Our starting design is a nanobody of 120 residues, and its target is the energy transducer TonB from Flavobacterium.

Here is the target: MKNLFFLILLFSFQTVLSQDNESSVAAGEELIYNVTDIDVKAEFPGGMDKFYKYFMKNFVRPENRIPGKILLSFVIESDGSIKRVQVVKSDVDEAFENEAIRILKLSPKWIPAEKDGKKVRTLLFFPVNS

And here is the starting binder: DVQLVESGGGLVQAGGSLGLSCAASGTIPIILSAGWYRQAPGKQREMVATSQPLGIISYADSAKGRFTISRDNAKNTVYLQMNSLKPEDTAVYYCNYEILTSSDKQIPYWGQGTQVTVSS

Modelled complex:
Amino acid sequence: MKNLFFLILLFSFQTVLSQDNESSVAAGEELIYNVTDIDVKAEFPGGMDKFYKYFMKNFVRPENRIPGKILLSFVIESDGSIKRVQVVKSDVDEAFENEAIRILKLSPKWIPAEKDGKKVRTLLFFPVNS
Amino acid sequence: DVQLVESGGGLVQAGGSLGLSCAASGTIPIILSAGWYRQAPGKQREMVATSQPLGIISYADSAKGRFTISRDNAKNTVYLQMNSLKPEDTAVYYCNYEILTSSDKQIPYWGQGTQVTVSS
């Protein structure tokens, strides 16, 4: 029924809304642009084919992995560094998830996205089959 | 095949509040992001607020501190609570969803828009 900011609040589904609201961009933090809002997409040096090769080359396959798919997200910062690597959806095991995260965190810098001629932060999505 | 239904627009006095909602229906794959954009007469459409996975929320400078975006994932609905409204907030507000299809394509869907008019 109601969440804690009004414990007596008779909540229908506001708890879902409260969870989403707890994870906001801090005051003064620069925007993370959606792909629909940018002029030039962020890209791995040499293109996305090079990124896939980098990922597969460095990936150490965990034992007892469960076949499946994982969807990762990460922010390409305006300086090309990767931040906020997270699993959006997964039907693989945690060992596979942790390895995918590790490889992304080790990535060389990307070419950042651009909006109106300025380098900007953007969120990328990366689906991977195990 | 996703359909978006916006509601909650209307006329409000300056200083007032409005809540917008946008429900996605149909065959719904993975929702990557949801957001609100607005277009005033004679202006380009601008981002107001976006909600991306795992709680990444972004606001335009004009919206910070006054507007709150939220999502109800069980209902595939995104909300925009607009407080302390000003005449310059007058615009058509559009919801946007970014959807990941079964073939791993990211495709945008847009609502038809709802008018918000703030009188002084």

Keep in mind that every structure and binding effect here is computed, and none is measured.

Let's see how the binder sits. Its CDR loops meet the target's strands, with Ile30 against target Lys89, Leu32 and Pro53 against target Phe125, and Leu100 against target Leu71. Binder Ile57 pairs its backbone with that of Val25 in a target loop. The framework joins in too: Tyr37 hydrogen-bonds to target Asp37, and Met47 rests on target Leu31.

We compare each variant with the baseline, meaning the best design so far.

## Asp104 to Val

We begin in CDR3, changing Asp104 to Val. The aspartate forms a salt bridge with target Lys69 and lies against target Pro127. This variant ranks far lower than the baseline, and it cannot be placed reliably on the target. Valine has no charge to offer the lysine, so the lost salt bridge is a likely cause.

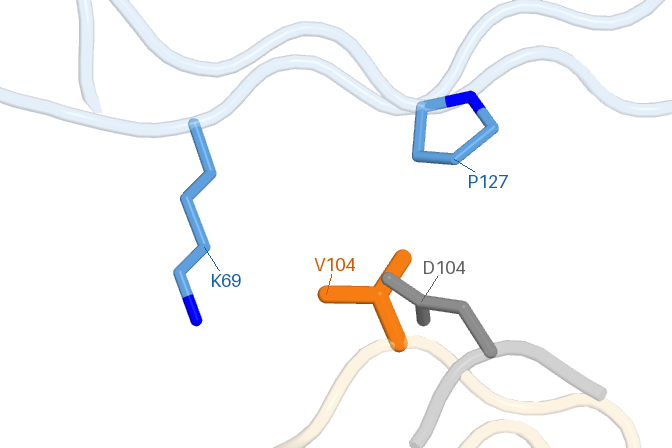
Asp104 to Val beside target Lys69 and Pro127, with the old side chain gray, the new one orange and target residues blue. Each close-up shows one of several predicted models, with close polar atoms joined by dashes; the text counts only contacts that most of the models share.

## Gln106 to Lys

Further along CDR3, we change Gln106 to Lys. The glutamine only grazes target Asn34, Val35 and Phe125. The edit is predicted to be very harmful. No dependable pose emerges, and such light contacts hardly explain the loss, though the added positive charge may be unwelcome here.

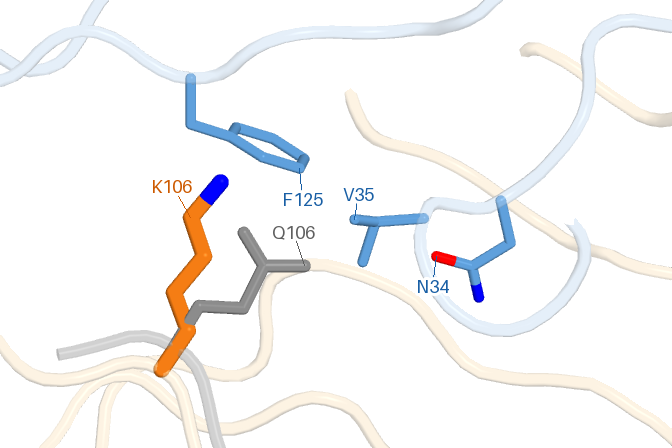
Gln106 to Lys, laid onto the baseline pose, with target Asn34, Val35 and Phe125.

## Gln106 to Tyr

What about Gln106 to Tyr? This puts an uncharged ring where glutamine brushes target Asn34, Val35 and Phe125. The variant ranks far lower, with its placement uncertain. Charge cannot account for both results, so perhaps this spot has little room for a longer or bulkier side chain. We keep Gln106.

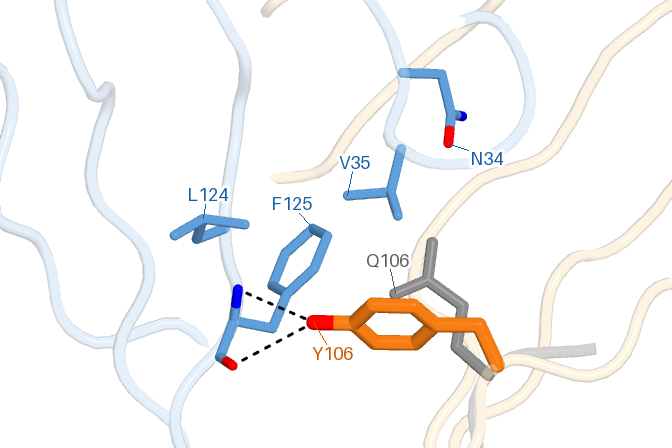
Gln106 to Tyr near target Asn34, Val35, Leu124 and Phe125.

## Tyr59 to Ile

Over in CDR2, we change Tyr59 to Ile, at a position in faint contact with target Leu31. The edit is predicted to be harmless, ranking about level with the baseline. The pose shifts, but isoleucine still only skims Leu31, suggesting that neither side chain contributes much. With nothing gained, Tyr59 stays.

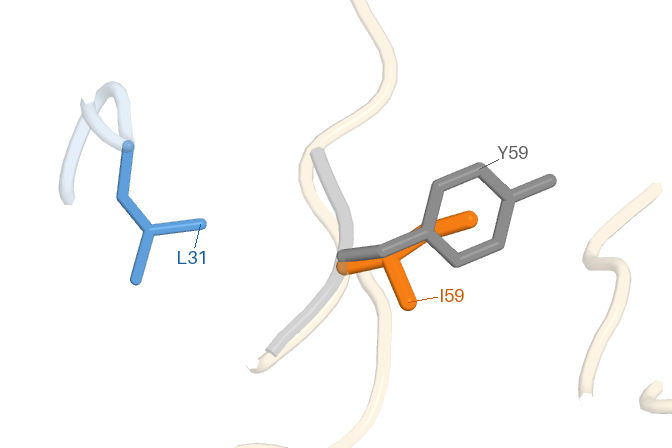
Tyr59 to Ile next to target Leu31.

## Ile56 to Phe

Now take Ile56 to Phe, also in CDR2. The isoleucine lightly touches target Ser23, Ile32, Arg84 and Leu123. This variant is predicted to bind more weakly. We have no trustworthy pose to inspect, but a rigid ring may fit among these neighbors less easily than the smaller, branched isoleucine.

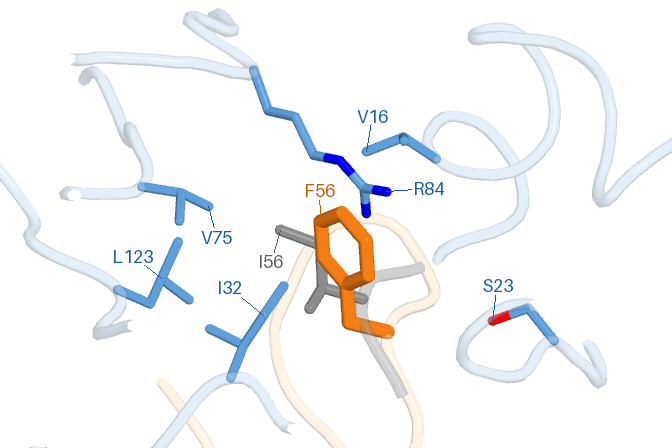
Ile56 to Phe among target residues including Ser23, Ile32, Arg84 and Leu123.

## Ser58 to Phe

Nearby, Ser58 to Phe replaces a small polar residue that just reaches target Val25, Leu31 and Ile32. The result ranks far lower, and its position on the target is unresolved. Although those neighbors are hydrophobic, the ring may crowd them and disturb the backbone pairing of binder Ile57 next door.

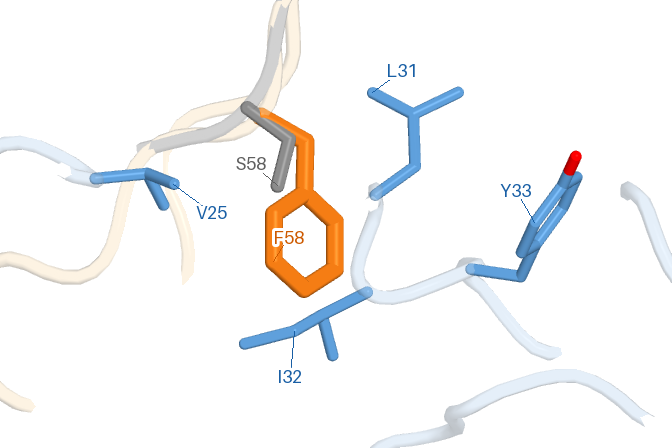
Ser58 to Phe, superimposed on the baseline pose, with target Val25, Leu31, Ile32 and Tyr33.

## Ser33 to Pro

Moving to CDR1, we change Ser33 to Pro. The serine makes a hydrogen bond with target Asn34. Predicted binding is much weaker, and no clear arrangement of the complex comes out. Proline removes the hydroxyl and constrains the backbone, and either change could be responsible.

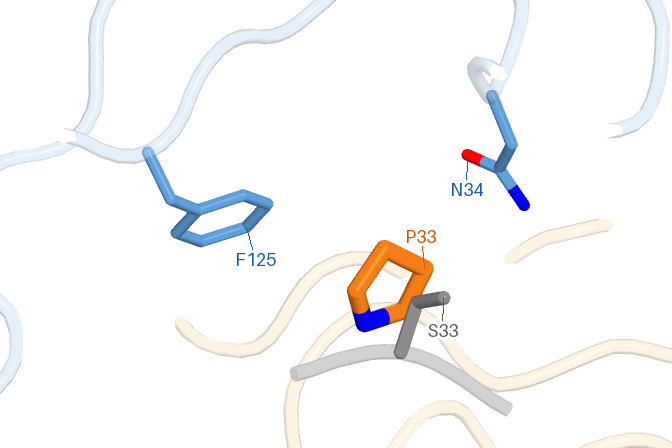
Ser33 to Pro beside target Asn34 and Phe125.

## Asp104 to Ala

Back in CDR3, Asp104 to Ala trims the residue that meets target Lys69 and Pro127 down to a methyl side chain. It ranks lower, though by less than valine did. The pose is again uncertain. Both edits remove the negative charge, which points to the salt bridge, and valine's branching may carry an extra cost.

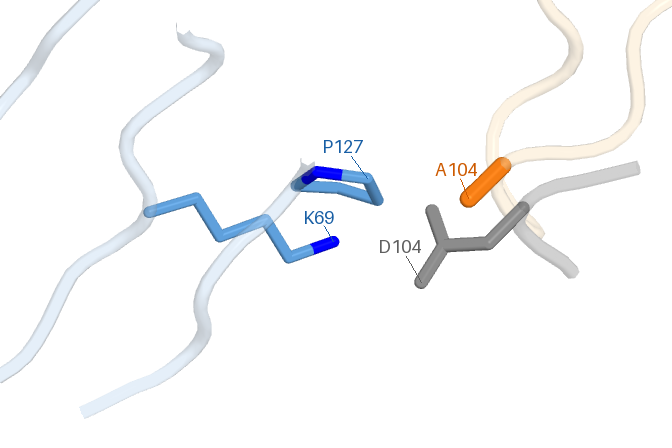
Asp104 to Ala with target Lys69 and Pro127.

## Leu32 to Phe

In CDR1, Leu32 rests against the ring of target Phe125. Suppose we change Leu32 to Phe. The edit is predicted to be strongly harmful, leaving no reliable pose. Aromatic rings pack well together only at suitable distances and angles, which this site may not allow.

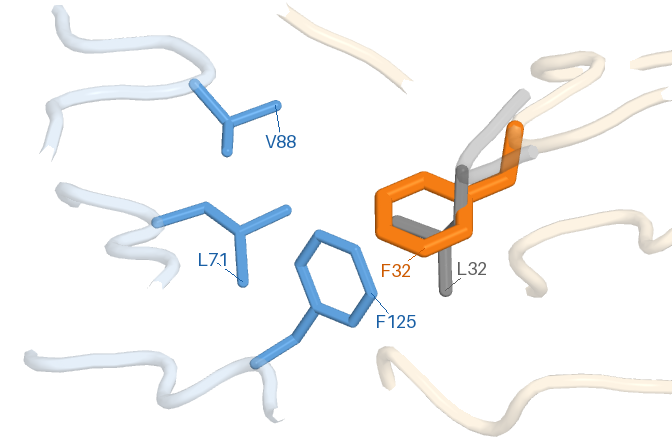
Leu32 to Phe near target Leu71, Val88 and Phe125.

## Ser33 to Asp

With Ser33 to Asp, we swap the hydroxyl-bearing partner of target Asn34 for a carboxylate. This variant ranks far below the baseline, and we cannot say where it sits. Aspartate's side chain cannot donate a hydrogen bond and is costly to bury. Together with the proline result, that suggests a preference for serine's small, neutral hydroxyl.

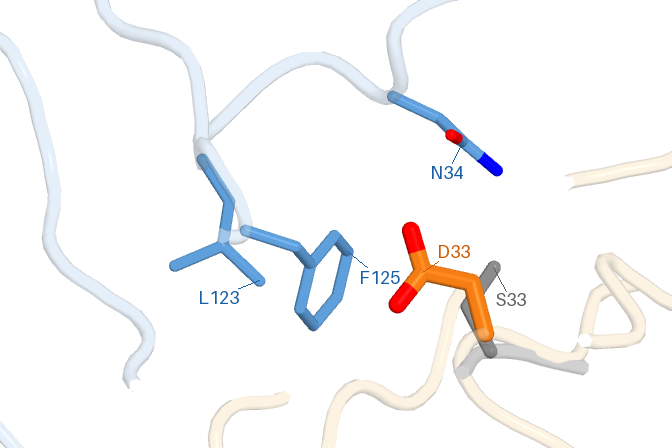
Ser33 to Asp, laid onto the baseline pose, with target Asn34, Leu123 and Phe125.

## Leu32 to Thr

Leu32 to Thr puts a smaller, more polar residue where leucine meets target Phe125. The prediction is weaker binding, a milder loss than with phenylalanine. The new contacts cannot be read with confidence, but threonine is plausibly too short to preserve the hydrophobic packing. Our baseline is still the starting design.

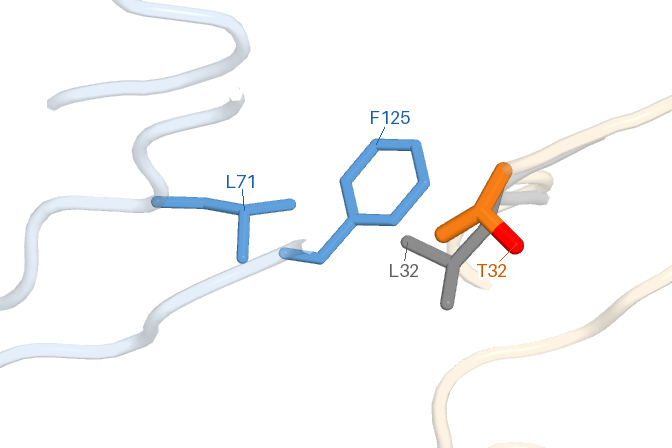
Leu32 to Thr beside target Leu71 and Phe125.

## Pro53 to Ala

In CDR2, we change Pro53 to Ala. The proline lies against target Val88 and Phe125. This variant ranks higher.

Alanine keeps the Phe125 contact and gives up Val88. As the pose shifts, binder Gln52 gains a hydrogen bond to the backbone of target Ile32, and binder Ile56 settles against target Leu123. Removing proline's ring may free the loop to seat itself better. We carry Ala53 into the baseline.

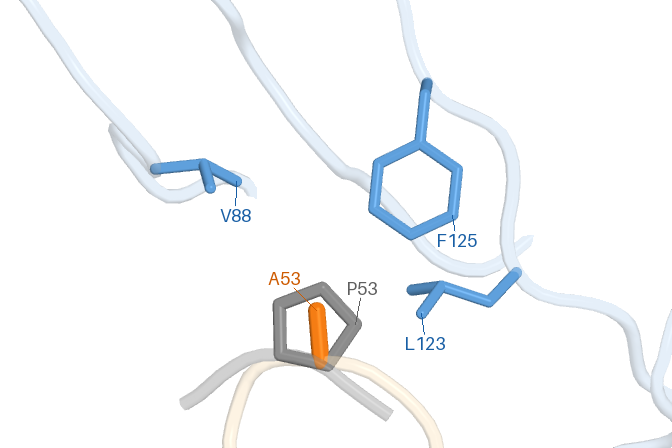
Pro53 to Ala with target Val88, Leu123 and Phe125.

## Leu54 to Asn

One position along, Leu54 to Asn replaces a hydrophobic residue that leans on target Gln86. The variant is predicted to bind much more tightly.

Asn54 hydrogen-bonds to target Ser73 and nestles against both that serine and target Leu123, while a backbone hydrogen bond links it to Gln86. The contacts just gained by binder Gln52 and Ile56 are lost. The likely lesson is that an amide suits this polar patch better than leucine does. Asn54 joins Ala53 in the baseline.

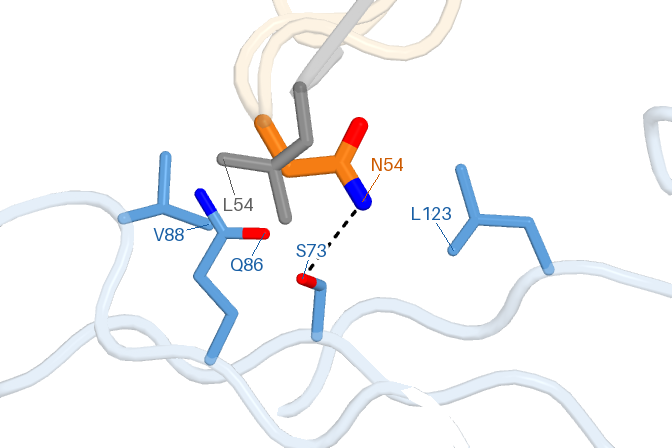
Leu54 to Asn among target Ser73, Gln86, Val88 and Leu123.

## Asn54 to His

Staying here, Asn54 to His puts a polar ring in place of the amide engaging target Ser73, Gln86 and Leu123. It ranks far lower.

In a shifted pose, histidine hydrogen-bonds to Ser73 and Gln86, but its packing moves from Ser73 and Leu123 to target Gln86 and Val88, and the backbone hydrogen bond disappears. Asparagine's compact shape seems to matter along with its polarity, so we keep it.

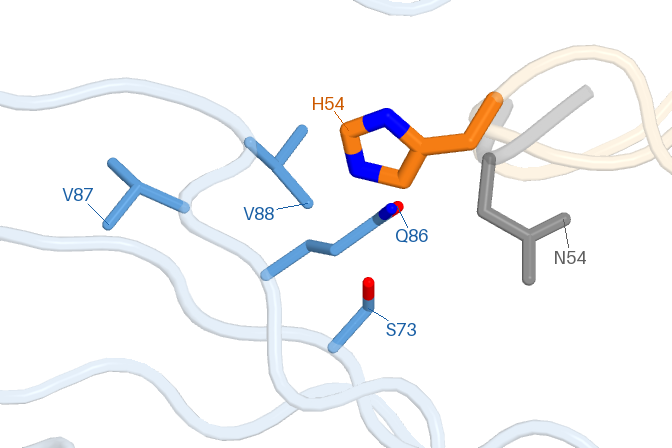
Asn54 to His, with the baseline binder laid onto the new pose, near target Ser73, Gln86, Val87 and Val88.

## Leu32 to Trp

Now consider Leu32 to Trp. In the current baseline, this CDR1 leucine touches target Leu71 and Phe125. The edit is predicted to be very harmful. The binder adopts a different pose, with tryptophan against target Ile32, Val75 and Leu123. Its ring system probably cannot fit the original site, in keeping with the phenylalanine result.

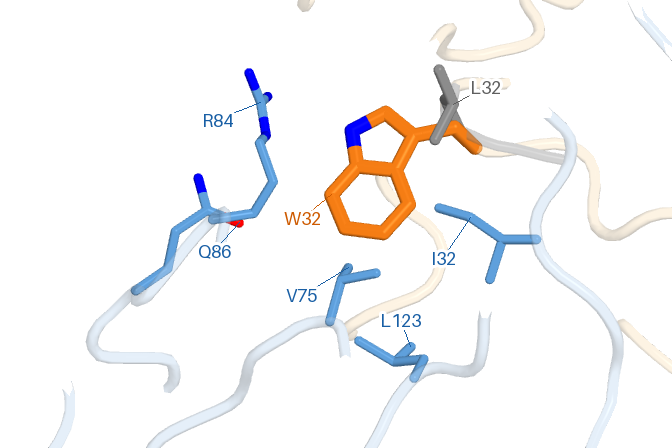
Leu32 to Trp, with the baseline binder laid onto the new pose, near target Ile32, Val75, Arg84, Gln86 and Leu123.

## Leu100 to Trp

In CDR3, Leu100 to Trp enlarges a residue that sits against target Leu71 and Pro127. This variant is predicted to bind far more weakly. Tryptophan keeps both contacts and also reaches target Lys69, while binder Asp104 loses its packing against Pro127. The ring may be crowding the area around the salt bridge. Leu100 stays.

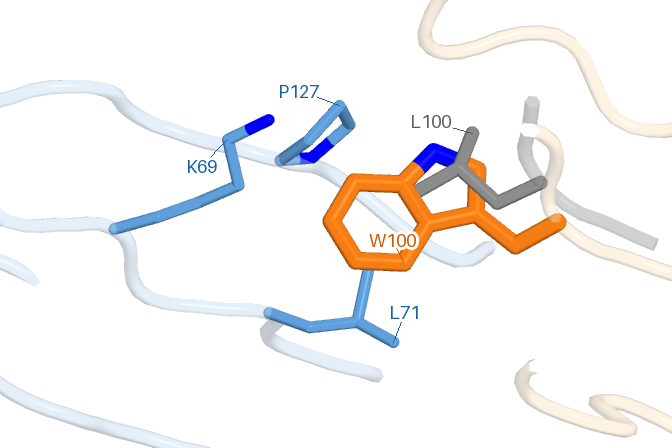
Leu100 to Trp beside target Lys69, Leu71 and Pro127.

## Gln52 to Phe

Returning to CDR2, we change Gln52 to Phe. In the baseline, the glutamine hydrogen-bonds to target Asn34 and rests on target Leu123. The edit is predicted to be helpful.

Phenylalanine gives up that hydrogen bond but lies against target Asn34, Leu123 and Phe125, and binder Ser58 gains a hydrogen bond to the backbone of target Ile32. The broader packing and the new bond probably outweigh the loss. We carry Phe52 forward.

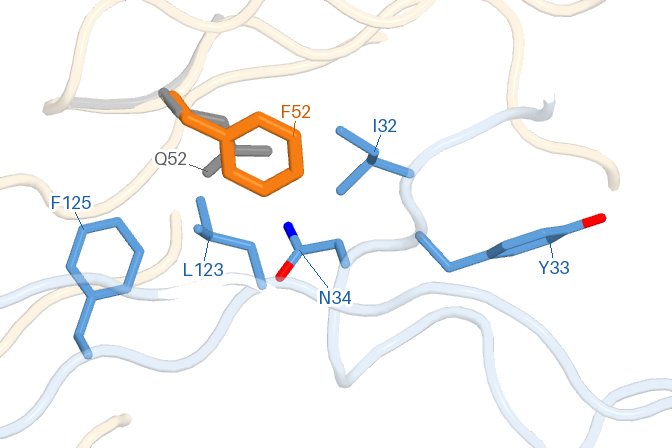
Gln52 to Phe among target Ile32, Tyr33, Asn34, Leu123 and Phe125.

## What the target asks of a binder

The best design overall combines Pro53 to Ala, Leu54 to Asn and Gln52 to Phe. It ranks far higher than the start, and its interface is predicted with confidence.

Here is its sequence: DVQLVESGGGLVQAGGSLGLSCAASGTIPIILSAGWYRQAPGKQREMVATSFANGIISYADSAKGRFTISRDNAKNTVYLQMNSLKPEDTAVYYCNYEILTSSDKQIPYWGQGTQVTVSS

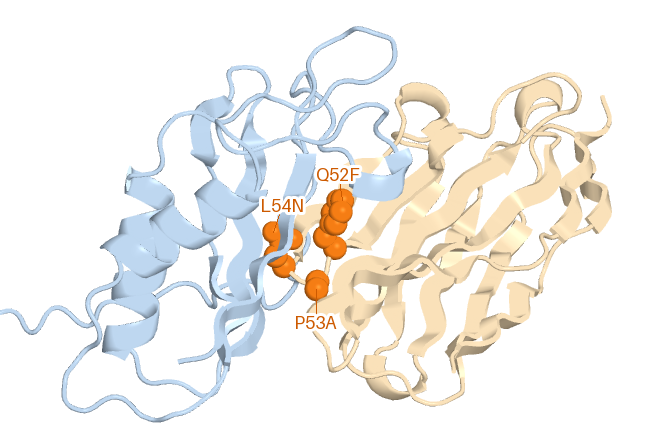
The whole final complex, with the target pale blue, the binder pale orange and the side chains that differ from the start as orange spheres.

So what do the predictions favor? In the binder's CDR2, they favor an aromatic ring at 52 against target Leu123 and Phe125, a small alanine at 53, and a compact amide at 54 for target Ser73 and Gln86. Position 54 gives the largest step, though each gain is seen only on top of the edits before it.

Around that core, they favor keeping the binder's mid-sized hydrophobic leucines, at 32 against target Phe125 and at 100 against target Pro127. They also favor serine at 33 for target Asn34, and a negative charge at 104 for target Lys69. Binder Ile30, Tyr37, Met47 and Ile57 contact the target in both the starting and final designs, but no variant tests them.

The predictions argue against removing the charge at 104, putting proline or aspartate at 33, shrinking 32 to threonine, or using histidine at 54 or lysine at 106. They also call for care with bulk: the aromatic replacements tried at 32, 56, 58, 100 and 106 all rank lower, even where the original residue hardly meets the target. An added ring is favored only at 52, where it can lie against the target's Leu123 and Phe125 while the neighboring Asn54 keeps its polar partners.